The target is a histidine kinase from Phyllobacteriaceae, possibly a single domain of it.

Target sequence: MGKPLVLVVDDEALIALDMESTLSEAGFAVALAATCSQAKRFLADHTPAAAILDVRLSDGETVDAAKTLAARAVPFVVYSGLGVEETHEAFSPGVRVMKPAGPAEVVRALKAMTAGQQKMTG

Starting minibinder: SPAERRELIREIMRYAIRLALRLVRRQGSPAALDRLVRSIPSYRAKLEALSEEELRRRLARRRRRAEAQ

Co-folded model of the target and the binder:
């Protein structure tokens, strides 16, 4: 089986690169999207094994991506400085990691979510 | 040591900005470049909160990523 693919949606290039590096070292393939439009385009053609979503991007909130991932039962991390009551309910199925947590904490949360699924299928 | 920490952070920033500029150029947007520039101080502050061991690991990852280009 090839490497599981993680979609990282974040418009801060430095953060996206940190996530990519950490995920690649952990054995994941990575796709990057910097806008809601890019994320929508990616999800139209692919279903990743997991995703990391920043809540707000330059072209809006990643609500549609969150809805799509949830509908496909794809686990995702919500990487935000905003509390639960400050984010759209579409993000509630995601596991929250609060900024300024580093990429290692985000990837750890993602691995914990996907490890449970892998054990259930193994 | 404080001097070693500052040098590690400086090196990480140099590689990170080089790689980030490649991503921003693909977008071809002045807004993306402006966002990158504005994000530098907060990104540096995040690095300053890390242990020296974590800084060394990040620098090694950045070098490998940059060399793979």
């Amino acid at each position: 089986m090839g490497k599981p693919l993680v979609l990282v949606v974040d418009d801060e290039a430095l953060i996206a690169l940190d996530m990519e590096s950490t995920l690649s070292e952990a054995g994941f393939a990575v796709a990057l999207a910097a806008t809601c439009s890019q994320a929508k385009r990616f999800l139209a053609d692919h279903t990743p094994a997991a995703a990391i979503l920043d809540v707000r991007l330059s072209d809006g909130e990643t609500v549609d991506a969150a809805k799509t991932l949830a509908a496909r039962a794809v686990p995702f991390v919500v990487y935000s400085g905003l509390g639960v009551e400050e984010t759209h309910e579409a993000f509630s199925p995601g596991v929250r990691v609060m900024k300024p947590a580093g990429p290692a904490e985000v990837v750890r949360a993602l691995k914990a979510m996907t490890a449970g699924q892998q054990k259930m299928t193994g | 040591s404080p001097a070693e920490r500052r040098e590690l952070i400086r090196e990480i920033m140099r590689y990170a900005i080089r790689l980030a500029l490649r991503l921003v150029r693909r977008q071809g947007s002045p807004a993306a470049l402006d966002r990158l520039v504005r994000s530098i101080p907060s990104y540096r502050a995040k690095l300053e909160a890390l242990s020296e061991e974590e800084l060394r690991r990040r620098l090694a990852r950045r070098r490998r990523r940059a060399e793979a280009q």

All structures here are predicted, and every change in binding is a computational model's assessment of them rather than a measurement.

## Mutant 1

With p.Ala49Arg and p.Arg58Lys, the binder comes out ahead in the prediction and becomes the parent sequence. On binder helix 3, Lys58 keeps the salt bridge that arginine makes with target Asp18. Position 49 has no consistent contact before or after, so the contacts leave the gain unexplained.

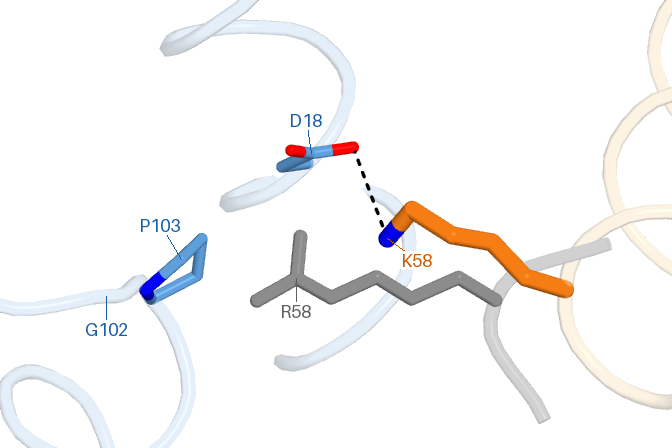
Close-up of p.Arg58Lys, with the old side chain gray, the new one orange, and target Asp18, Gly102 and Pro103 blue. Throughout, dashed lines are the polar contacts of just the one model drawn; the discussion ignores those that don't recur across predictions.

## Mutant 2

The pair p.Leu19Val and p.Ala20Gly is predicted to weaken binding greatly and is dropped. In the parent, these helix 1 residues rest against target Leu17 and Leu14, respectively. The mutant cannot be placed reliably on the target. Smaller side chains may thin the hydrophobic packing, and glycine may loosen the helix.

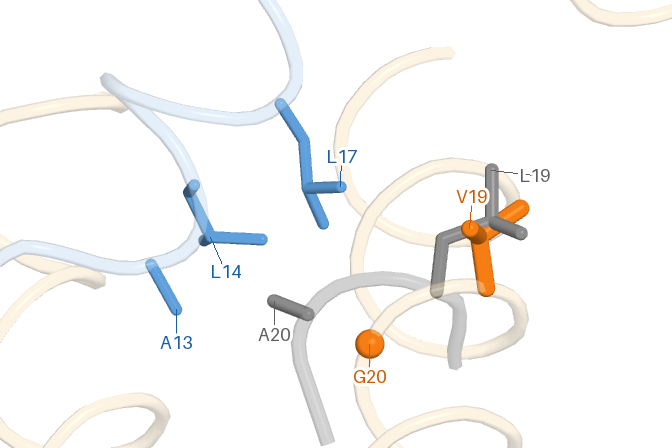
p.Leu19Val and p.Ala20Gly beside target Ala13, Leu14 and Leu17.

## Mutant 3

The mutation p.Arg61His leaves predicted binding about the same, so the parent stands. Binder Arg61, on helix 3, forms a salt bridge with target Glu25, whereas histidine touches and hydrogen-bonds to both target Ser21 and Glu25. One set of polar interactions seems to compensate for the other.

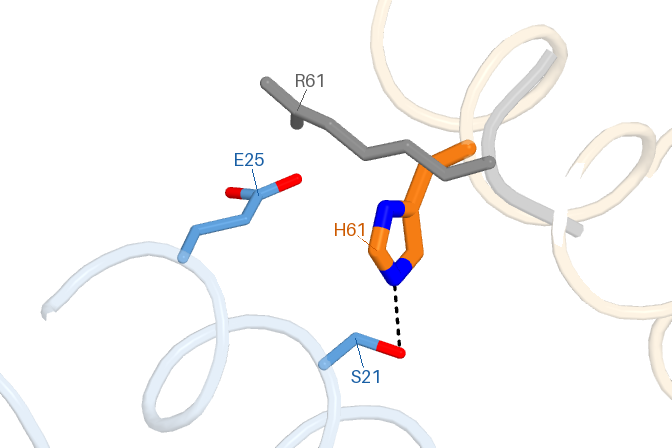
p.Arg61His with target Ser21 and Glu25.

## Mutant 4

Combining p.Leu36Arg and p.Tyr43Gln gives a far poorer predicted binder, and neither is kept. Both original helix 2 residues cover target Leu14, and the tyrosine also hydrogen-bonds to target Asp18. No convincing bound arrangement emerges, plausibly because polar replacements suit the leucine's hydrophobic surface badly.

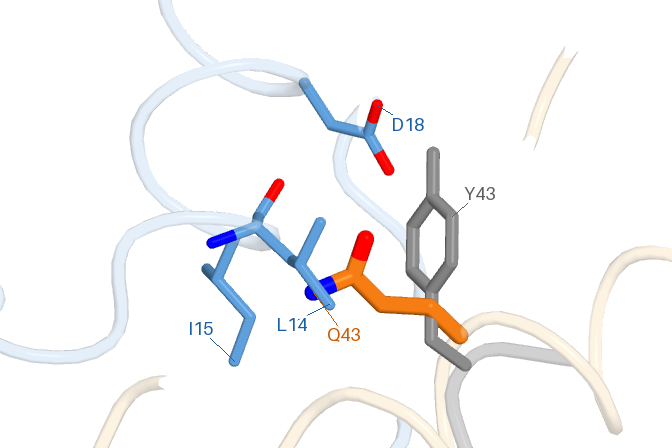
p.Tyr43Gln superimposed on the parent's pose, with target Leu14, Ile15 and Asp18.

## Mutant 5

For p.Ser1Gly with p.Arg65Glu, the predicted effect is positive, and both enter the parent sequence. On helix 3, position 65 exchanges a salt bridge with target Glu20 for a hydrogen bond to target Ser21. The binder's first residue makes no lasting contact either way. The exchange may help, but its contribution is not isolated.

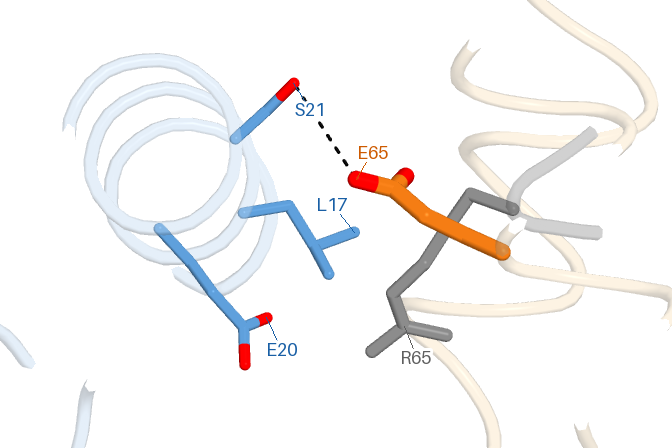
p.Arg65Glu near target Leu17, Glu20 and Ser21.

## Mutant 6

The mutant carrying p.Tyr43Lys and p.Arg62Asn comes out far behind in the prediction and is discarded. Binder Tyr43 and Arg62 lie against target Leu14 and Leu17, respectively, and each makes a polar interaction with target Asp18. Without them the binder's placement is uncertain, suggesting that lysine and asparagine cannot reproduce this mix of packing and polar bonding.

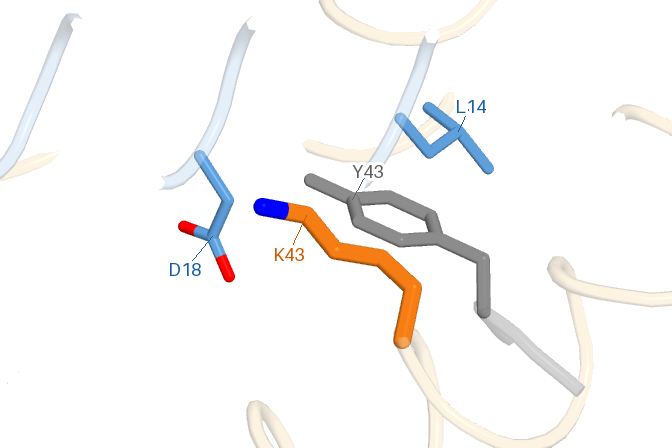
p.Tyr43Lys with target Leu14 and Asp18.

## Mutant 7

Together, p.Ala20Val and p.Ile40Arg have a strongly negative predicted effect, leaving the parent unchanged. Binder Ala20 sits against target Leu14, which binder Ile40 only grazes. The mutant has no dependable modelled position. Branched valine may crowd a close fit, or arginine may bring charge too near a hydrophobic patch.

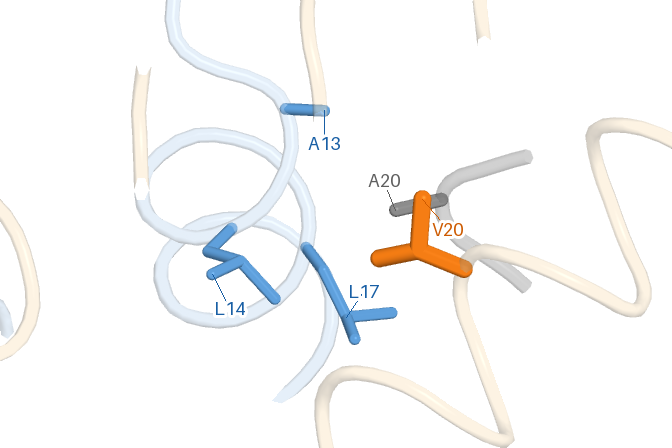
p.Ala20Val beside target Ala13, Leu14 and Leu17.

## Mutant 8

Introducing p.Arg61Lys and p.Glu65Val is predicted to weaken binding, so neither carries forward. Binder Lys61 forms a salt bridge with target Glu25, which arginine only brushes in this parent. Binder Val65 loses the hydrogen bond to target Ser21, a loss that may outweigh the new charge pair.

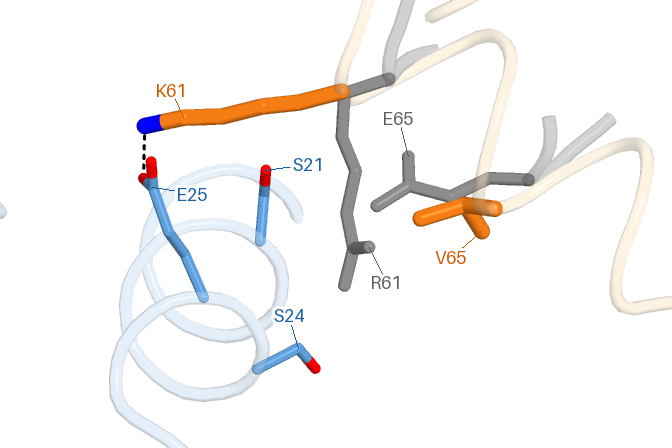
p.Arg61Lys and p.Glu65Val with target Ser21, Ser24 and Glu25.

## Mutant 9

With p.Gln27Tyr and p.Arg62Tyr, the mutant is a poorer predicted binder and is set aside. Position 27 on helix 1 contacts target Ala34 either way. Binder Tyr62 still meets target Leu17 and adds Ser21, but the salt bridge to target Asp18 becomes a hydrogen bond. Losing positive charge beside that carboxylate is a plausible cost.

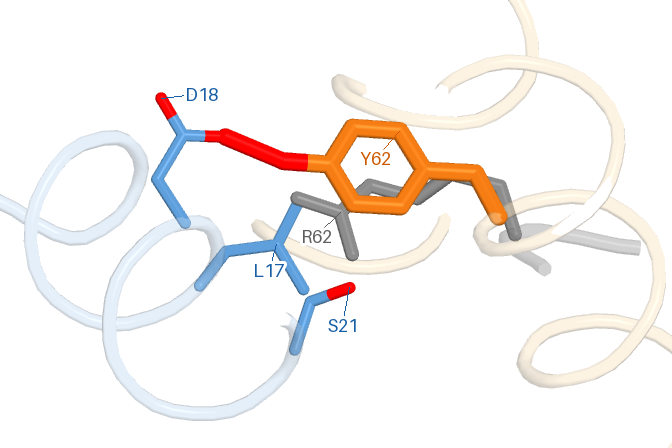
p.Arg62Tyr near target Leu17, Asp18 and Ser21.

## Mutant 10

The predicted effect of p.Leu23Trp plus p.Lys58Val is negative, and the parent is retained. On helix 1, the bulky Trp23 keeps target Leu32 and reaches Ala13 and Ala34, but both it and binder Leu19 lose target Leu17. Binder Val58 gives up the salt bridge to target Asp18. Either loss could matter.

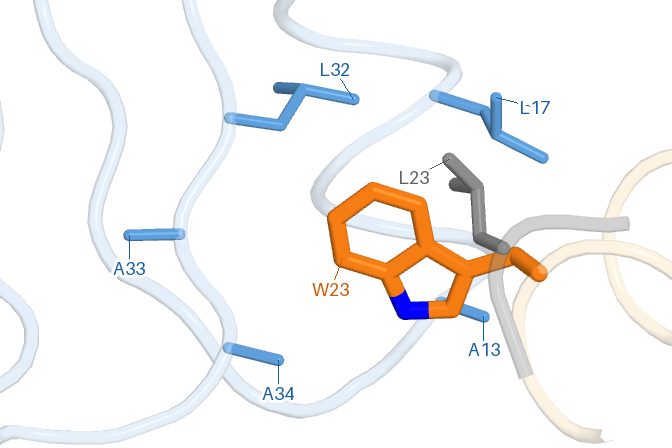
p.Leu23Trp among target Ala13, Leu17, Leu32 and Ala34.

## Mutant 11

The single mutation p.Lys46Gln is predicted to strengthen binding greatly and joins the parent sequence. Lysine at this helix 2 position has no stable partner. Glutamine lies against target Ile15 and Pro100 and hydrogen-bonds to target Tyr79 and the Ala101 backbone.

The binder also shifts: its Ile17 reaches target Leu14, and its Arg35 gains contact with target Ala34 and a backbone hydrogen bond to Ala13. In exchange, binder Leu19 leaves target Leu17, binder Arg35 loses its salt bridge to target Asp11, and binder Tyr43 loses its hydrogen bond to target Asp18. A neutral side chain may settle into this partly hydrophobic site more readily than a charged one.

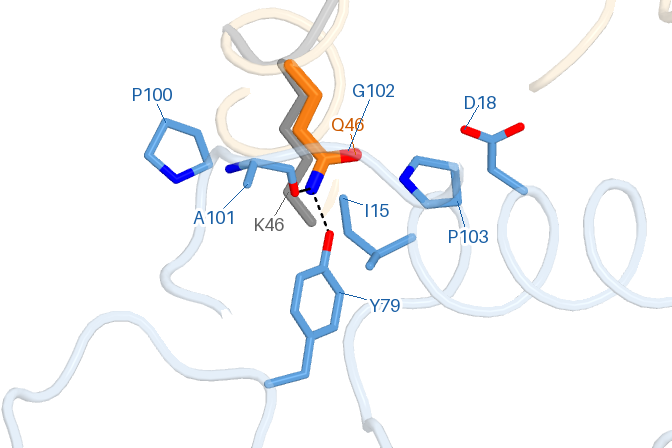
p.Lys46Gln, with the old binder laid onto the new pose, near target Ile15, Tyr79, Pro100 and Ala101.

## Mutant 12

Pairing p.Arg35Asp with p.Arg61Leu puts the mutant behind in the prediction, and both are dropped. On helix 2, Asp35 retains the backbone bond to target Ala13 but brings negative charge close to target Asp11. Binder Leu61 loses a hydrogen bond to target Ser21 and a salt bridge to Glu25. Repulsion and lost polar contacts may both contribute.

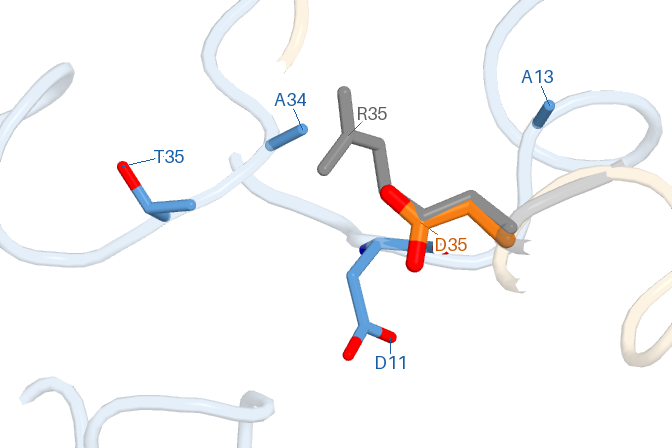
p.Arg35Asp with target Asp11, Ala13 and Ala34.

## Mutant 13

The mutations p.Ser39Tyr and p.Arg61Thr yield a much poorer predicted binder, which is not kept. On helix 2, Ser39 nestles against target Glu12, Ala13 and Leu14, hydrogen-bonding to the leucine's backbone. No trustworthy complex is predicted for the mutant. Tyrosine is probably too large here, and threonine may be too short to reach target Glu25.

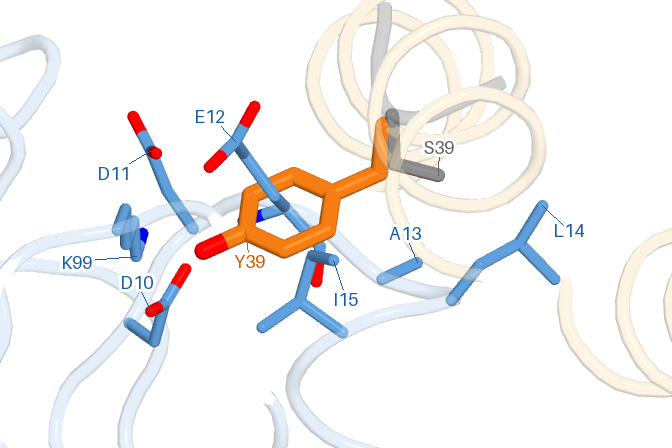
p.Ser39Tyr overlaid on the parent's pose, with target Glu12, Ala13 and Leu14.

## Mutant 14

For p.Gln46Trp with p.Arg61Leu, the predicted effect is negative, so the parent stays. Binder Trp46 touches target Ile15, Asp18, Gly102 and Pro103, but loses Pro100 and glutamine's hydrogen bonds. Binder Leu61 offers only packing against target Ser21 and Glu25, and binder Arg35 loses its backbone bond to target Ala13. Tryptophan's bulk may disturb the fit, though the leucine could also be responsible.

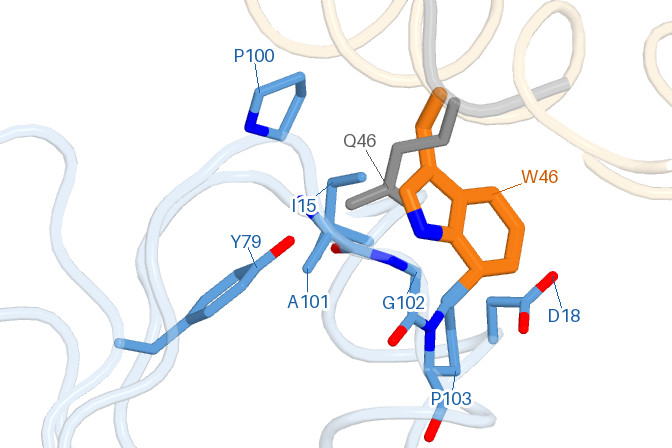
p.Gln46Trp among target Ile15, Asp18, Pro100, Gly102 and Pro103.

## Mutant 15

With p.Met13Glu, the prediction is about level, and the mutation is not adopted. Methionine on helix 1 only skims target Leu14, and glutamate makes no persistent contact, consistent with a peripheral position.

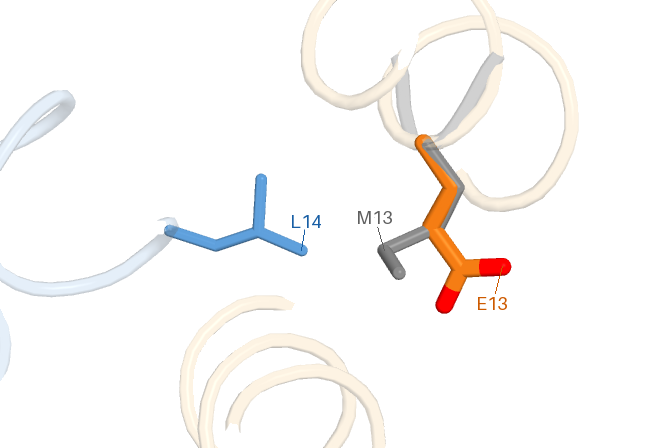
p.Met13Glu and target Leu14.

## Mutant 16

Together, p.Arg38Asn and p.Ile40Met are predicted to weaken binding sharply and are rejected. On helix 2, Asn38 loses arginine's salt bridge to target Asp11, while Met40 makes only glancing contact with target Leu14, where isoleucine packs. The charge pair, the hydrophobic fit or both may be important.

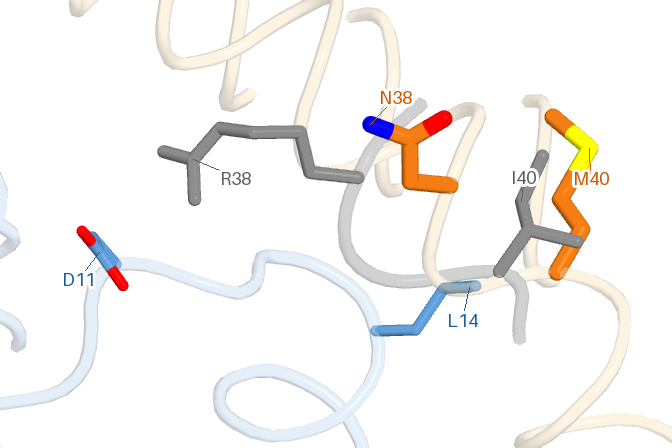
p.Arg38Asn and p.Ile40Met with target Asp11 and Leu14.

## Mutant 17

The predicted effect of p.Gln46Ile is roughly neutral, so glutamine remains. Isoleucine preserves the packing against target Ile15 and Pro100 without the hydrogen bonds. Elsewhere, binder Tyr43 regains its bond to target Asp18, while binder Arg38 loses its salt bridge to target Asp11 and binder Ser42 leaves target Ile15. Uncharged packing at position 46 may therefore matter more than hydrogen bonding.

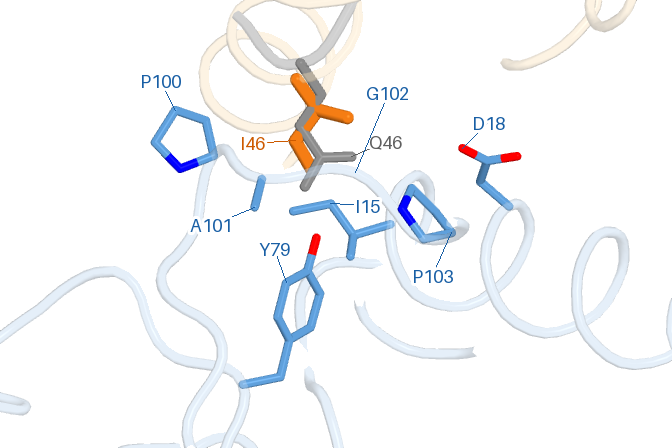
p.Gln46Ile near target Ile15, Tyr79, Pro100 and Ala101.

## Mutant 18

The mutant with p.Leu36Val and p.Ala45Phe comes out ahead in the prediction, and both are kept. On helix 2, Val36 holds target Leu14 and adds Ala13, while Phe45 lies against target Pro100, which alanine scarcely reaches. Binder Ser39 and Ser42 lose contact with target Ala13 and Ile15, respectively. Added hydrophobic packing may explain the gain, though neither mutation is tested alone.

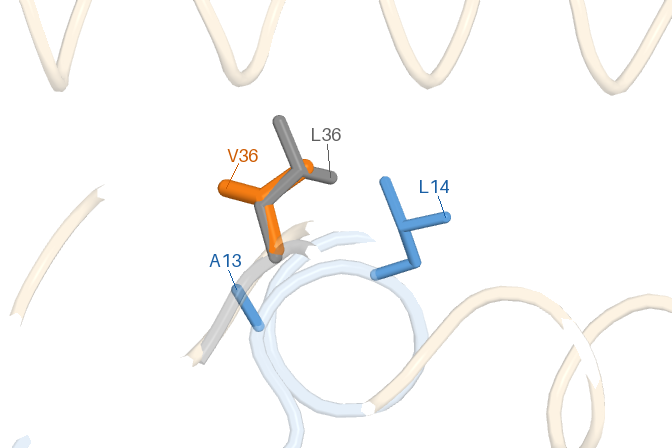
p.Leu36Val beside target Ala13 and Leu14.

## Final design

The best design overall is a far better predicted binder than the start, with a confidently modelled interface. It carries p.Ser1Gly, p.Leu36Val, p.Ala45Phe, p.Lys46Gln, p.Ala49Arg, p.Arg58Lys and p.Arg65Glu.

Final sequence: GPAERRELIREIMRYAIRLALRLVRRQGSPAALDRVVRSIPSYRFQLERLSEEELRRKLARRRREAEAQ

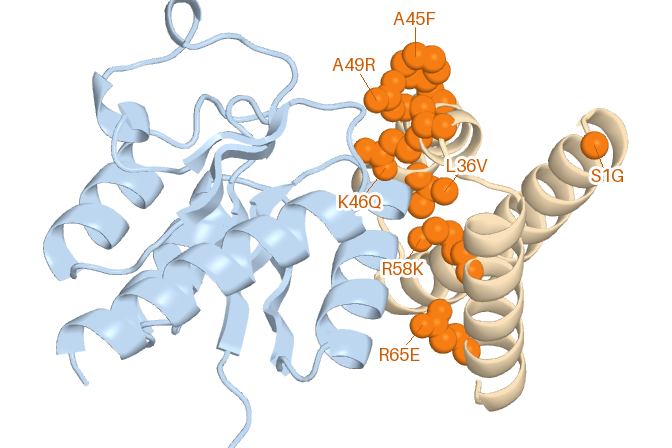
The final complex, with the target pale blue, the binder pale orange, and side chains that differ from the start as orange spheres.

## What this target wants

The predictions favor hydrophobic cover for target Leu14 from binder Ile17, Val36, Ile40 and Tyr43, and for target Leu17 from binder Leu23. The clearest single preference is a medium-sized, uncharged residue at binder position 46, glutamine or isoleucine, against target Ile15 and Pro100. Binder Phe45 and Arg49 also meet that proline.

Around this core, the predictions favor positive charges facing the target's acids: binder Lys58 and Arg62 at target Asp18, and binder Arg61 at target Glu25, where histidine does about as well. Binder Ser39 and Glu65 supply hydrogen bonds to the target's Leu14 backbone and Ser21, respectively.

The cautions come mostly from paired mutations and are less certain. The predictions disfavor charged or strongly polar replacements at binder positions 36, 40 and 43, bulky aromatics at 23, 39 and 46, glycine or valine at 20, an acid at 35, and loss of positive charge at 38, 58 or 62.